Q: The target is an HTH-type transcriptional regulator from Bacillaceae, with this sequence: MKNPLDRLKENISSLPRSQKLVVDFILSHYNDVGFMTVEELSKKVGTSTTTVMRLMSSVGFSGYSEFQKNLQLLLKEESTPHTRLEKNLTTFSQNERWLNHYDLQLAQIQQANQINMETNLSQVESIIKKATNVFCTSVRSGLPVAQYLAHNLNRMFGNTKLTLADSSDWVDDVISFSKEDVLIVVSFARYGARLMHYADQARKNGASVVVITDKFSSPLLAYADAHLICPAESISSHNSVVSSFFLVDYLISALALSDSERVKQRLSEVNNVLTSMNYHIEKKNN

The starting minibinder is: SQKERENQLVAFALRQFDKLASLYAKIDPKDSAQLESVKLLAFINIFRSERYLSEFSLTDEQREKLEYALVNAKEMKEKVIEMLAAL

The predicted pose of the binder on its target:
């Protein structure tokens, strides 16, 4: 069954205005919607139950119950890392691990491409391109991805910093955000509550929020103006960052190519400073 | 040779499908960790079978076995998803 949120996104432009309001609410509150009656949903949106039922039919569900069941499948809690490792040890024996890892990561890169290629990537690119300042944040397994993105964007545009959600200073950072700023949150299961607070406060200050996460069920998506879904499964207990690095690496290239004269000028300026310092090891003269 | 390597990979794929089927037959529908692990193996089996069917020079027998594995891995994945939803 195709992902119910993707089905909503694919159809929204063709929907009547009243149904678009329902879709907008679902995409922003799907964690809650998975457990709402059709009456509760219609009341929260300010529309009729008839409007909700017509939306479900328009996007190919037999009714709200079918849509809700599919949404609930996306919302299932994950097992703990310890328990997952125990089961994976019996599933992936030593002589099978290499090929299963290889095929899993290729599959997740392909899945990330299919999920994000037409809409999500362009929305993220547009938000970053328009921003005056860009701030990347994460905790735990997402931090390397956030660092990589911040480093490369700052090298190219001079406007990007890594900001640490676990630092005591995060409040002091976020209260200065404005509508010209973007917070990029990288968050994988099991999601950090601090990142939700950071994203919520950034939105309250008027900043745009981009979320890079692993699943449609991520609670961080409630705060996102744009997002990337980067599957993070591994044959062990950890979150794999292969697909997220794959997409972030593309994003860096796309932004550089879309504003290539600005980027060339800045890279030249950086190189001039590094050369003046003999920063890189050069061939030795006798 | 490349044909020998492809034959080895097809044999591996079919053994992995047999493993998936065995784990599925023993599955505890109330063990979410087991369900997730079996779902992951099914996902890998589907991708692998689709790729080999698309990219390899297969005998008629190999093609038939991989097509069977693909259809059944998809069905098992759907059933595991239903079991997860029931929790």
């Amino acid at each position: 069954m195709k992902n119910p949120l993707d089905r909503l996104k694919e159809n929204i432009s063709s929907l009547p205005r009243s149904q678009k309001l329902v879709v907008d609410f679902i995409l922003s509150h799907y964690n809650d919607v998975g457990f709402m009656t059709v009456e509760e949903l219609s009341k929260k949106v300010g529309t009729s139950t008839t409007t909700v039922m017509r939306l479900m039919s328009s996007v190919g569900f037999s009714g709200y119950s079918e849509f809700q069941k599919n949404l609930q499948l996306l919302l299932k809690e994950e097992s703990t890392p310890h328990t997952r490792l125990e089961k994976n040890l019996t599933t992936f024996s030593q002589n099978e691990r290499w090929l299963n890892h290889y095929d899993l990561q290729l599959a997740q890169i392909q899945q990330a491409n299919q999920i994000n290629m037409e809409t999500n990537l362009s929305q993220v690119e547009s938000i970053i391109k328009k921003a005056t300042n860009v701030f990347c944040t994460s905790v735990r397994s997402g931090l390397p991805v956030a660092q990589y993105l911040a480093h490369n964007l700052n090298r190219m545009f001079g406007n990007t910093k890594l900001t640490l959600a676990d630092s005591s200073d995060w409040v002091d950072d976020v209260i200065s955000f404005s509508k010209e700023d973007v917070l990029i949150v990288v968050s994988f299961a099991r999601y950090g509550a601090r990142l939700m607070h950071y994203a919520d406060q950034a939105r309250k200050n008027g900043a745009s929020v981009v979320v890079i996460t692993d699943k449609f069920s991520s609670p961080l998506l409630a705060y996102a103006d744009a997002h990337l879904i980067c599957p993070a499964e591994s044959i062990s207990s950890h979150n794999s960052v292969v697909s997220s690095f794959f997409l972030v690496d593309y994003l860096i290239s796309a932004l550089a190519l879309s504003d290539s004269e600005r980027v060339k000028q800045r890279l030249s300026e950086v190189n001039n400073v590094l050369t003046s310092m003999n920063y890189h090891i050069e061939k030795k003269n006798n | 040779s490349q044909k020998e390597r492809e034959n080895q990979l097809v044999a591996f794929a079919l053994r992995q499908f047999d493993k998936l089927a065995s784990l599925y037959a023993k599955i505890d529908p109330k063990d979410s960790a087991q369900l997730e692990s079996v779902k992951l193996l099914a996902f890998i089996n589907i991708f692998r079978s689709e790729r080999y069917l698309s990219e390899f020079s297969l005998t008629d027998e190999q093609r038939e076995k991989l097509e069977y594995a693909l259809v059944n891995a998809k069905e098992m994945k759907e059933k595991v998803i239903e079991m997860l939803a029931a929790l």

A: All structures and effects on binding here are predictions, presumably reasonable ones, and none has been measured.

Q: What does F47I do to the binder?

A: It is computed to be strongly unfavorable. The binder's Phe47, on helix 2, lies against the target's Asp103, Leu106, Ala107 and Gln110, and with isoleucine there is no reliable placement of the binder. Isoleucine is also hydrophobic, but it is smaller and branches near the backbone, so it probably cannot cover the same surface as a flat ring.

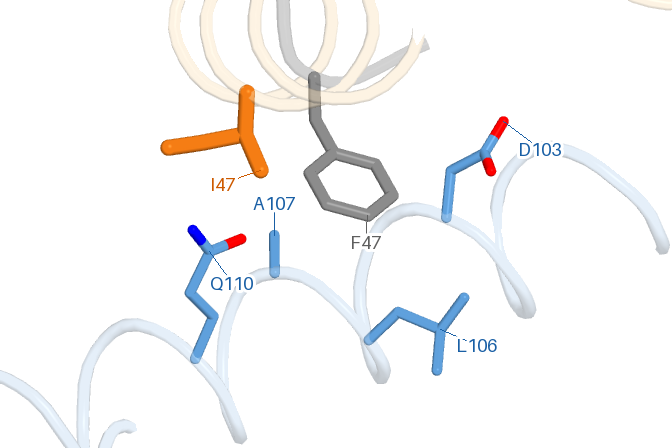
F47I beside the target's Asp103, Leu106, Ala107 and Gln110, with the old side chain gray, the new one orange and target residues blue. Throughout, dashed lines are the polar contacts of just the one model drawn; the description keeps to bonds found in a majority of the models.

Q: How about R48Q, one position along?

A: This mutation is also computed to be very unfavorable. The binder's Arg48 hydrogen-bonds to the target's Asn100 and rests against Asp103, with which it forms a salt bridge. Glutamine can donate hydrogen bonds but is shorter and neutral. Losing the charge pair may be part of why the predicted complex becomes uncertain.

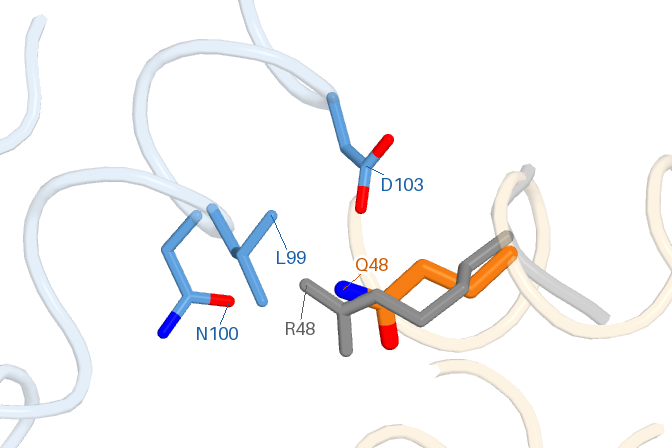
R48Q overlaid on the earlier pose, near the target's Leu99, Asn100 and Asp103.

Q: What happens with L23M+F47D+L84F+L87T?

A: The combination is computed to be highly unfavorable, and its binding position is unresolved. In the starting binder, Leu23 touches the target's Thr91, Leu84 packs and makes a backbone hydrogen bond at the target's Lys76, and Leu87 only grazes that lysine. F47D is a plausible culprit, since it replaces the ring with a negative charge beside the target's Asp103, but its effect cannot be separated from the others.

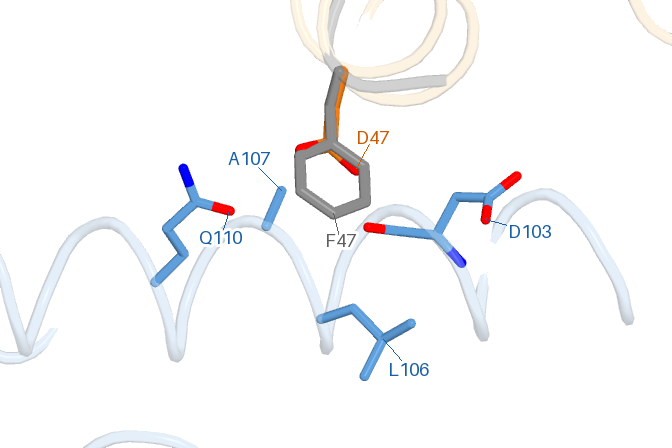
F47D overlaid on the earlier pose, with the target's Asp103, Leu106, Ala107 and Gln110.

Q: And Q34E?

A: It is computed to be favorable, and this candidate becomes the working design. The binder's Gln34, on helix 2, lies against the target's Lys87, and glutamate keeps that contact. A negative charge of similar shape should suit a neighboring lysine, although no new salt bridge appears, so this is an inference. The gain comes even though the binder's Ile81 loses touch with the target's Leu73 and the binder's Glu36 moves close to the like-charged target Glu78.

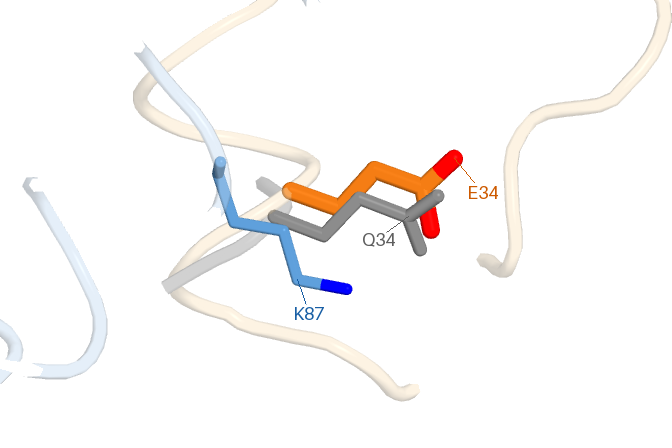
Q34E next to the target's Lys87.

Q: What does L40E do to that working design?

A: The change is computed to be strongly unfavorable. The binder's Leu40 nestles against the target's Phe92, Leu104 and Glu233, whereas the variant finds no dependable binding position. Glutamate would have to give up water to sit beside hydrophobic side chains, and it would face another acid, so both effects probably count against it.

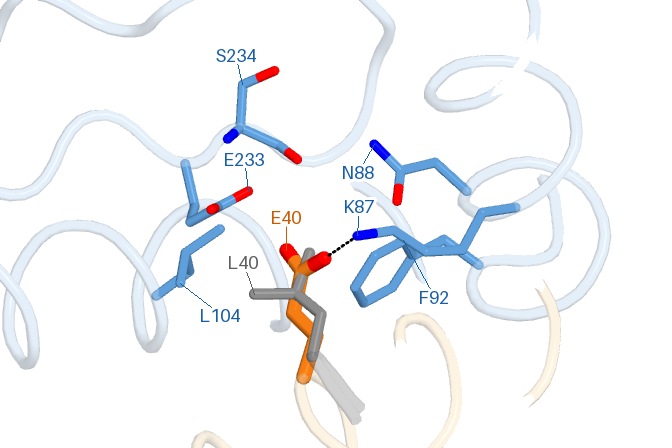
L40E among the target's Lys87, Asn88, Phe92, Leu104, Glu233 and Ser234.

Q: How does R51E fare?

A: Reversing this charge is computed to be very unfavorable, leaving the arrangement of the complex in doubt. The binder's Arg51 joins its Arg48 in forming salt bridges with the target's Asp103. Glutamate would turn that attraction into repulsion, which suggests that the aspartate is best met with positive charge.

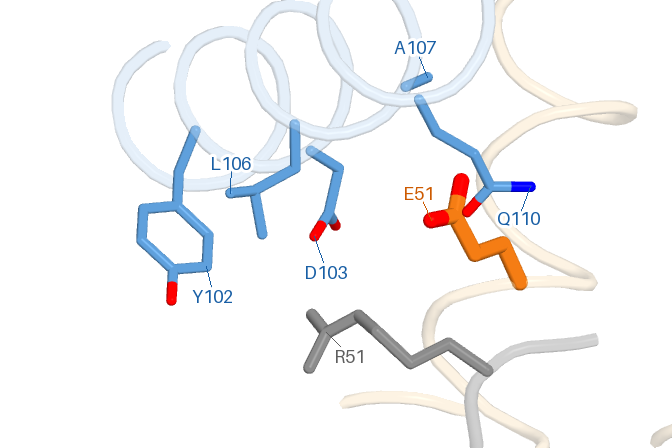
R51E overlaid on the earlier pose, near the target's Tyr102, Asp103, Leu106, Ala107 and Gln110.

Q: What about A33F+L40G+A86M+L87Q?

A: Together they are computed to be highly unfavorable, with no trustworthy docked structure. The binder's Ala33 sits against the target's Thr83, where phenylalanine may be too bulky. Glycine at 40 removes the side chain that meets the target's Phe92 and Leu104, and it tends to loosen helices. The binder's Ala86 and Leu87 have no lasting target contacts in the working design, so the first two mutations are likelier causes, though neither is isolated.

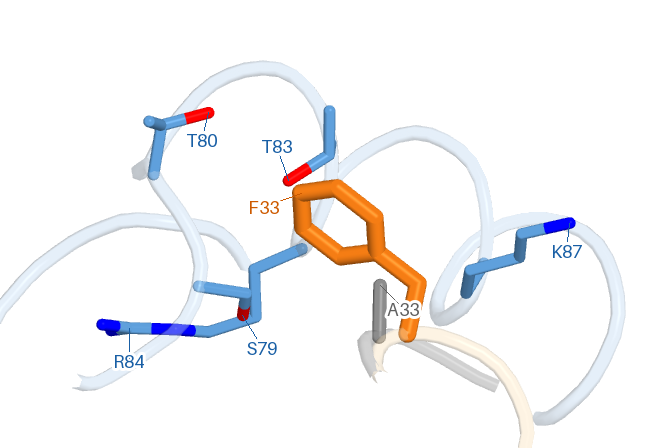
A33F overlaid on the earlier pose, by the target's Ser79, Thr80, Thr83, Arg84 and Lys87.

Q: What comes of A33L+F43V+F47H+R48D?

A: This candidate is computed to be strongly unfavorable and cannot be placed with confidence. The binder's Phe43 covers the target's Leu104, Ala107 and Gln111, and valine would reach less of that surface. Histidine makes the ring at 47 smaller and more polar, aspartate at 48 faces the target's Asp103 with a like charge, and leucine adds bulk by the target's Thr83. Any of these could contribute.

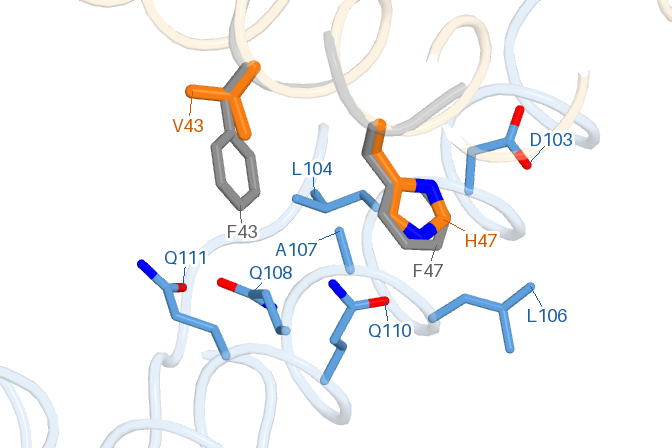
F47H+F43V overlaid on the earlier pose, with the target's Asp103, Leu104, Leu106, Ala107, Gln110 and Gln111.

Q: What does R48K do?

A: Although it keeps the positive charge, it is computed to be very unfavorable, and the binding geometry becomes unclear. Arginine's flat guanidinium group lets the binder engage the target's Asn100 and Asp103 at once, while lysine is shorter and ends in a single amino group. Taken with R48Q, this suggests that the position needs arginine's reach and hydrogen-bonding geometry, and that charge alone is insufficient.

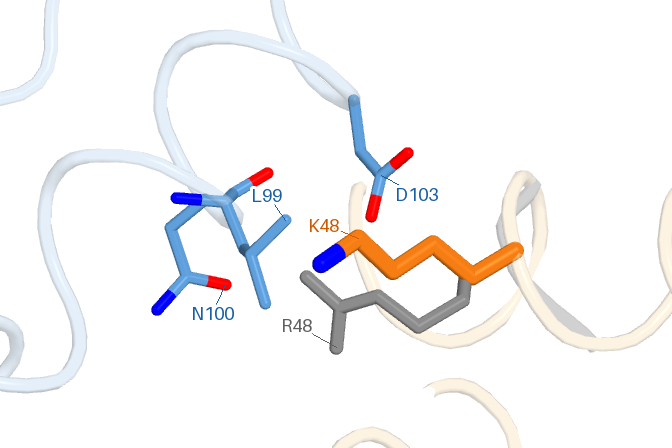
R48K overlaid on the earlier pose, near the target's Leu99, Asn100 and Asp103.

Q: How does Q16E+F47H+A86T+L87I turn out?

A: The set is computed to be highly unfavorable and yields no convincing complex. The binder's Gln16, on helix 1, hydrogen-bonds to the target's Glu96 and Asn100. Glutamate would lose the amide donor and bring a negative charge up to Glu96. The binder also gives up Phe47 again, while positions 86 and 87 have no regular contacts to lose. The blame cannot be assigned to one mutation.

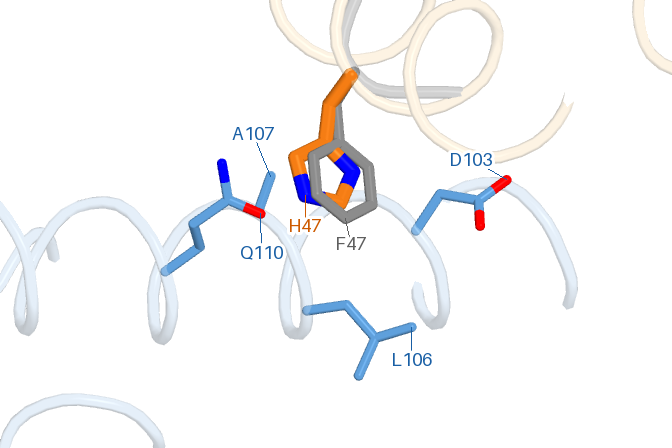
F47H overlaid on the earlier pose, beside the target's Asp103, Leu106, Ala107 and Gln110.

Q: And Q8E+F43Q+I44V+F47I?

A: These are computed to be strongly unfavorable, with the binder's location left uncertain. Its Gln8 has no persistent target contact, but Phe43, Ile44 and Phe47 form a hydrophobic strip on helix 2, with Ile44 against the target's Phe92 and Leu104. Making that strip smaller and more polar probably weakens the packing, and F47I is already a large predicted setback by itself.

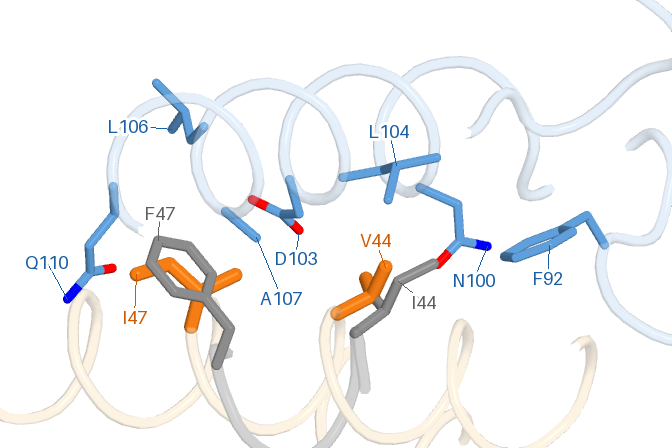
F47I+I44V with the target's Phe92, Asn100, Asp103, Leu104, Leu106, Ala107 and Gln110.

Q: What is the effect of L41I?

A: It is computed to be unfavorable, though less severely. The binder's Leu41 rests on the target's Thr91, and isoleucine keeps that contact while also reaching Phe92. The contacts therefore do not explain the decline. One possibility is that branching near the backbone suits this helix less well.

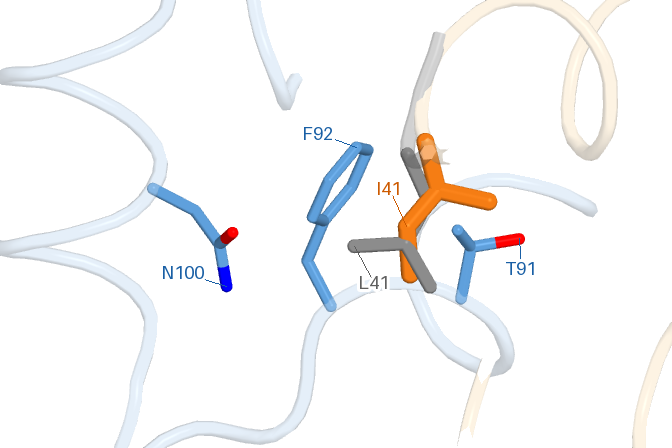
L41I near the target's Thr91, Phe92 and Asn100.

Q: What about F12Q+F47H+R48L+Y52F?

A: The result is computed to be very unfavorable, without a well-defined binding mode. The binder's Phe12, on helix 1, lies across the target's Glu96 and Leu99, and glutamine offers less hydrophobic surface. Leucine at 48 cannot make arginine's polar bonds to the target's Asn100 and Asp103, and the Phe47 ring is replaced too. The binder's Tyr52 only brushes Asp103, so its hydroxyl may matter less, but the effects are entangled.

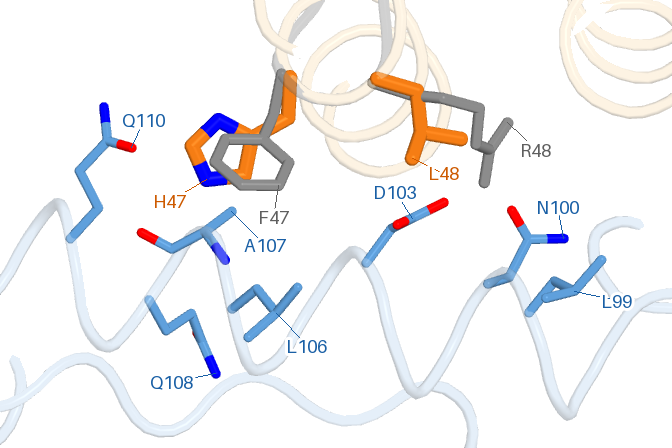
F47H+R48L overlaid on the earlier pose, with the target's Leu99, Asn100, Asp103, Leu106, Ala107 and Gln110.

Q: How does L23E+E34Y+F47M+R51I do?

A: It is computed to be highly unfavorable, and no clear pose emerges. The binder gains a charge where Leu23 meets the target's Thr91, loses the acid beside the target's Lys87, and gives up Arg51's salt bridge to the target's Asp103. Methionine at 47 is hydrophobic but lacks a rigid, flat face. Each could cost something, and their shares are unknown.

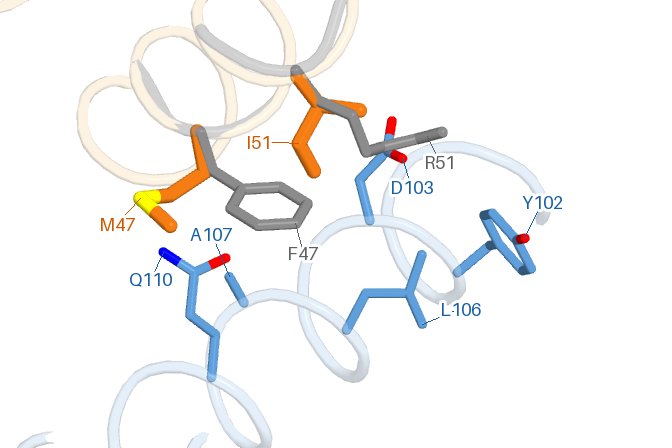
F47M+R51I overlaid on the earlier pose, by the target's Tyr102, Asp103, Leu106, Ala107 and Gln110.

Q: What happens with I44L?

A: This swap is computed to be unfavorable. Like the binder's Ile44, leucine touches the target's Phe92 and Leu104, and it also reaches Asn100 and Asp103. Meanwhile the binder's Phe47 loses contact with the target's Gln110. Leucine's shape may crowd the polar residues that Arg48 engages, but the contacts do not settle the cause.

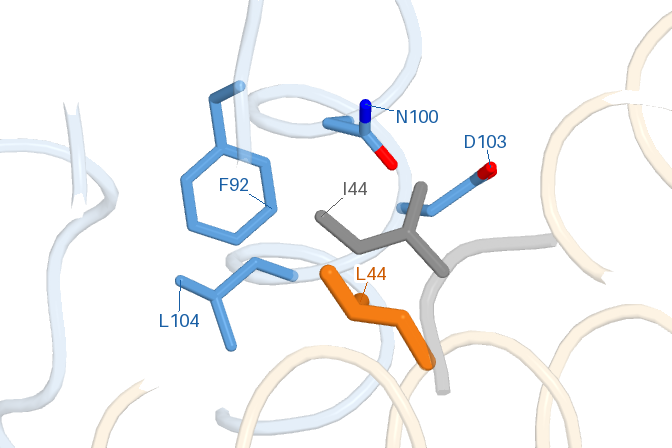
I44L among the target's Phe92, Asn100, Asp103 and Leu104.

Q: And L41Y+L84Q+A85L+A86S?

A: The group is computed to be unfavorable. The binder's Tyr41 keeps the target's Thr91 and adds Phe92. On helix 3, where positions 84 to 86 have no consistent contacts in the working design, Gln84 now meets the target's Leu73 and Leu85 meets its Asn70 and Leu73, while Ser86 stays free. The binder's Glu36 also moves away from the target's Glu78. These changes look helpful and leave the outcome unexplained, so added contacts are a poor guide here.

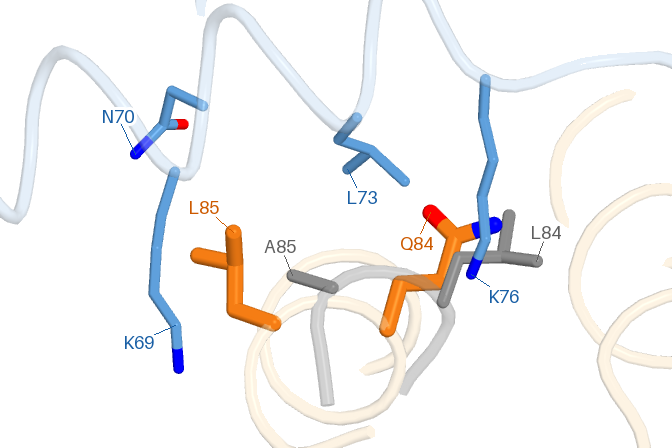
A85L+L84Q near the target's Lys69, Asn70, Leu73 and Lys76.

Q: What does R5Y+Q8E+S49A+T59S do?

A: It is computed to be favorable, and the candidate becomes the working design. None of these binder positions holds a stable target contact before or after. Elsewhere, the binder's Ile44 gains contact with the target's Asn100, and its Leu87 makes a backbone hydrogen bond to the target's Lys76. The benefit is presumably indirect. Alanine at 49 could steady helix 2, for example, but no single mutation can be credited.

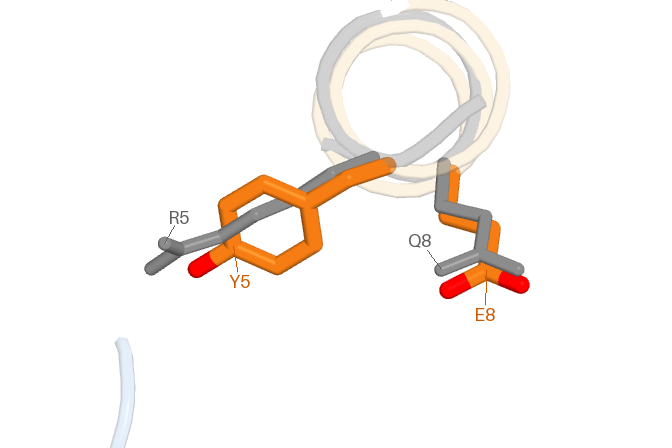
R5Y+Q8E on the binder, with no target residue close enough to be drawn.

Q: Which design is best overall?

A: The one carrying R5Y+Q8E+Q34E+S49A+T59S. It is computed to be much more favorable than the start, and its interface is predicted with confidence.

Its sequence is: SQKEYENELVAFALRQFDKLASLYAKIDPKDSAELESVKLLAFINIFRAERYLSEFSLSDEQREKLEYALVNAKEMKEKVIEMLAAL

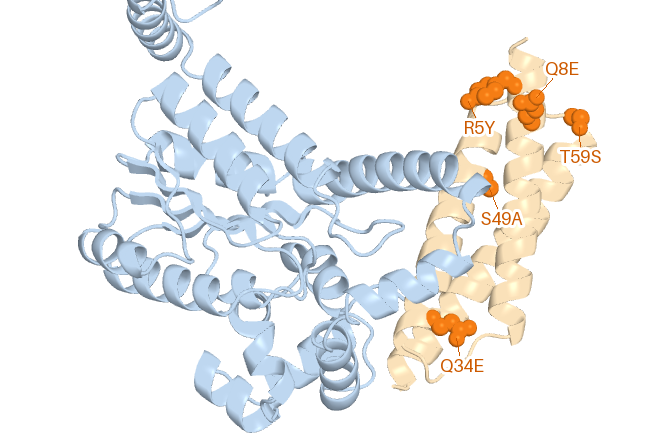
The whole final complex, with the target pale blue, the binder pale orange and side chains that differ from the start as orange spheres.

Q: What does this target want from a binder?

A: The predictions favor a hydrophobic face on binder helix 2, made of Leu40, Phe43, Ile44 and Phe47, covering the target's Phe92, Leu104, Leu106 and Ala107. Beside it, they favor arginines at binder positions 48 and 51 for the target's Asp103, with Arg48 also bonding to Asn100. Leucine is preferred at 41, against the target's Thr91, and glutamate at 34, near the target's Lys87.

Other modelled contacts are less directly tested. The binder's Leu9 and Phe12 cover the target's Leu99, its Gln16 and Lys19 bond to the target's Glu96, its Asp31 pairs with the target's Lys87, and its Ser37 hydrogen-bonds to the target's Asn88 and Thr91.

The predictions disfavor acids at binder positions 40 and 51, and even similar replacements such as F47I, R48K, L41I and I44L. They favor keeping the shapes of these central side chains and seeking gains at the edge of the interface or away from it.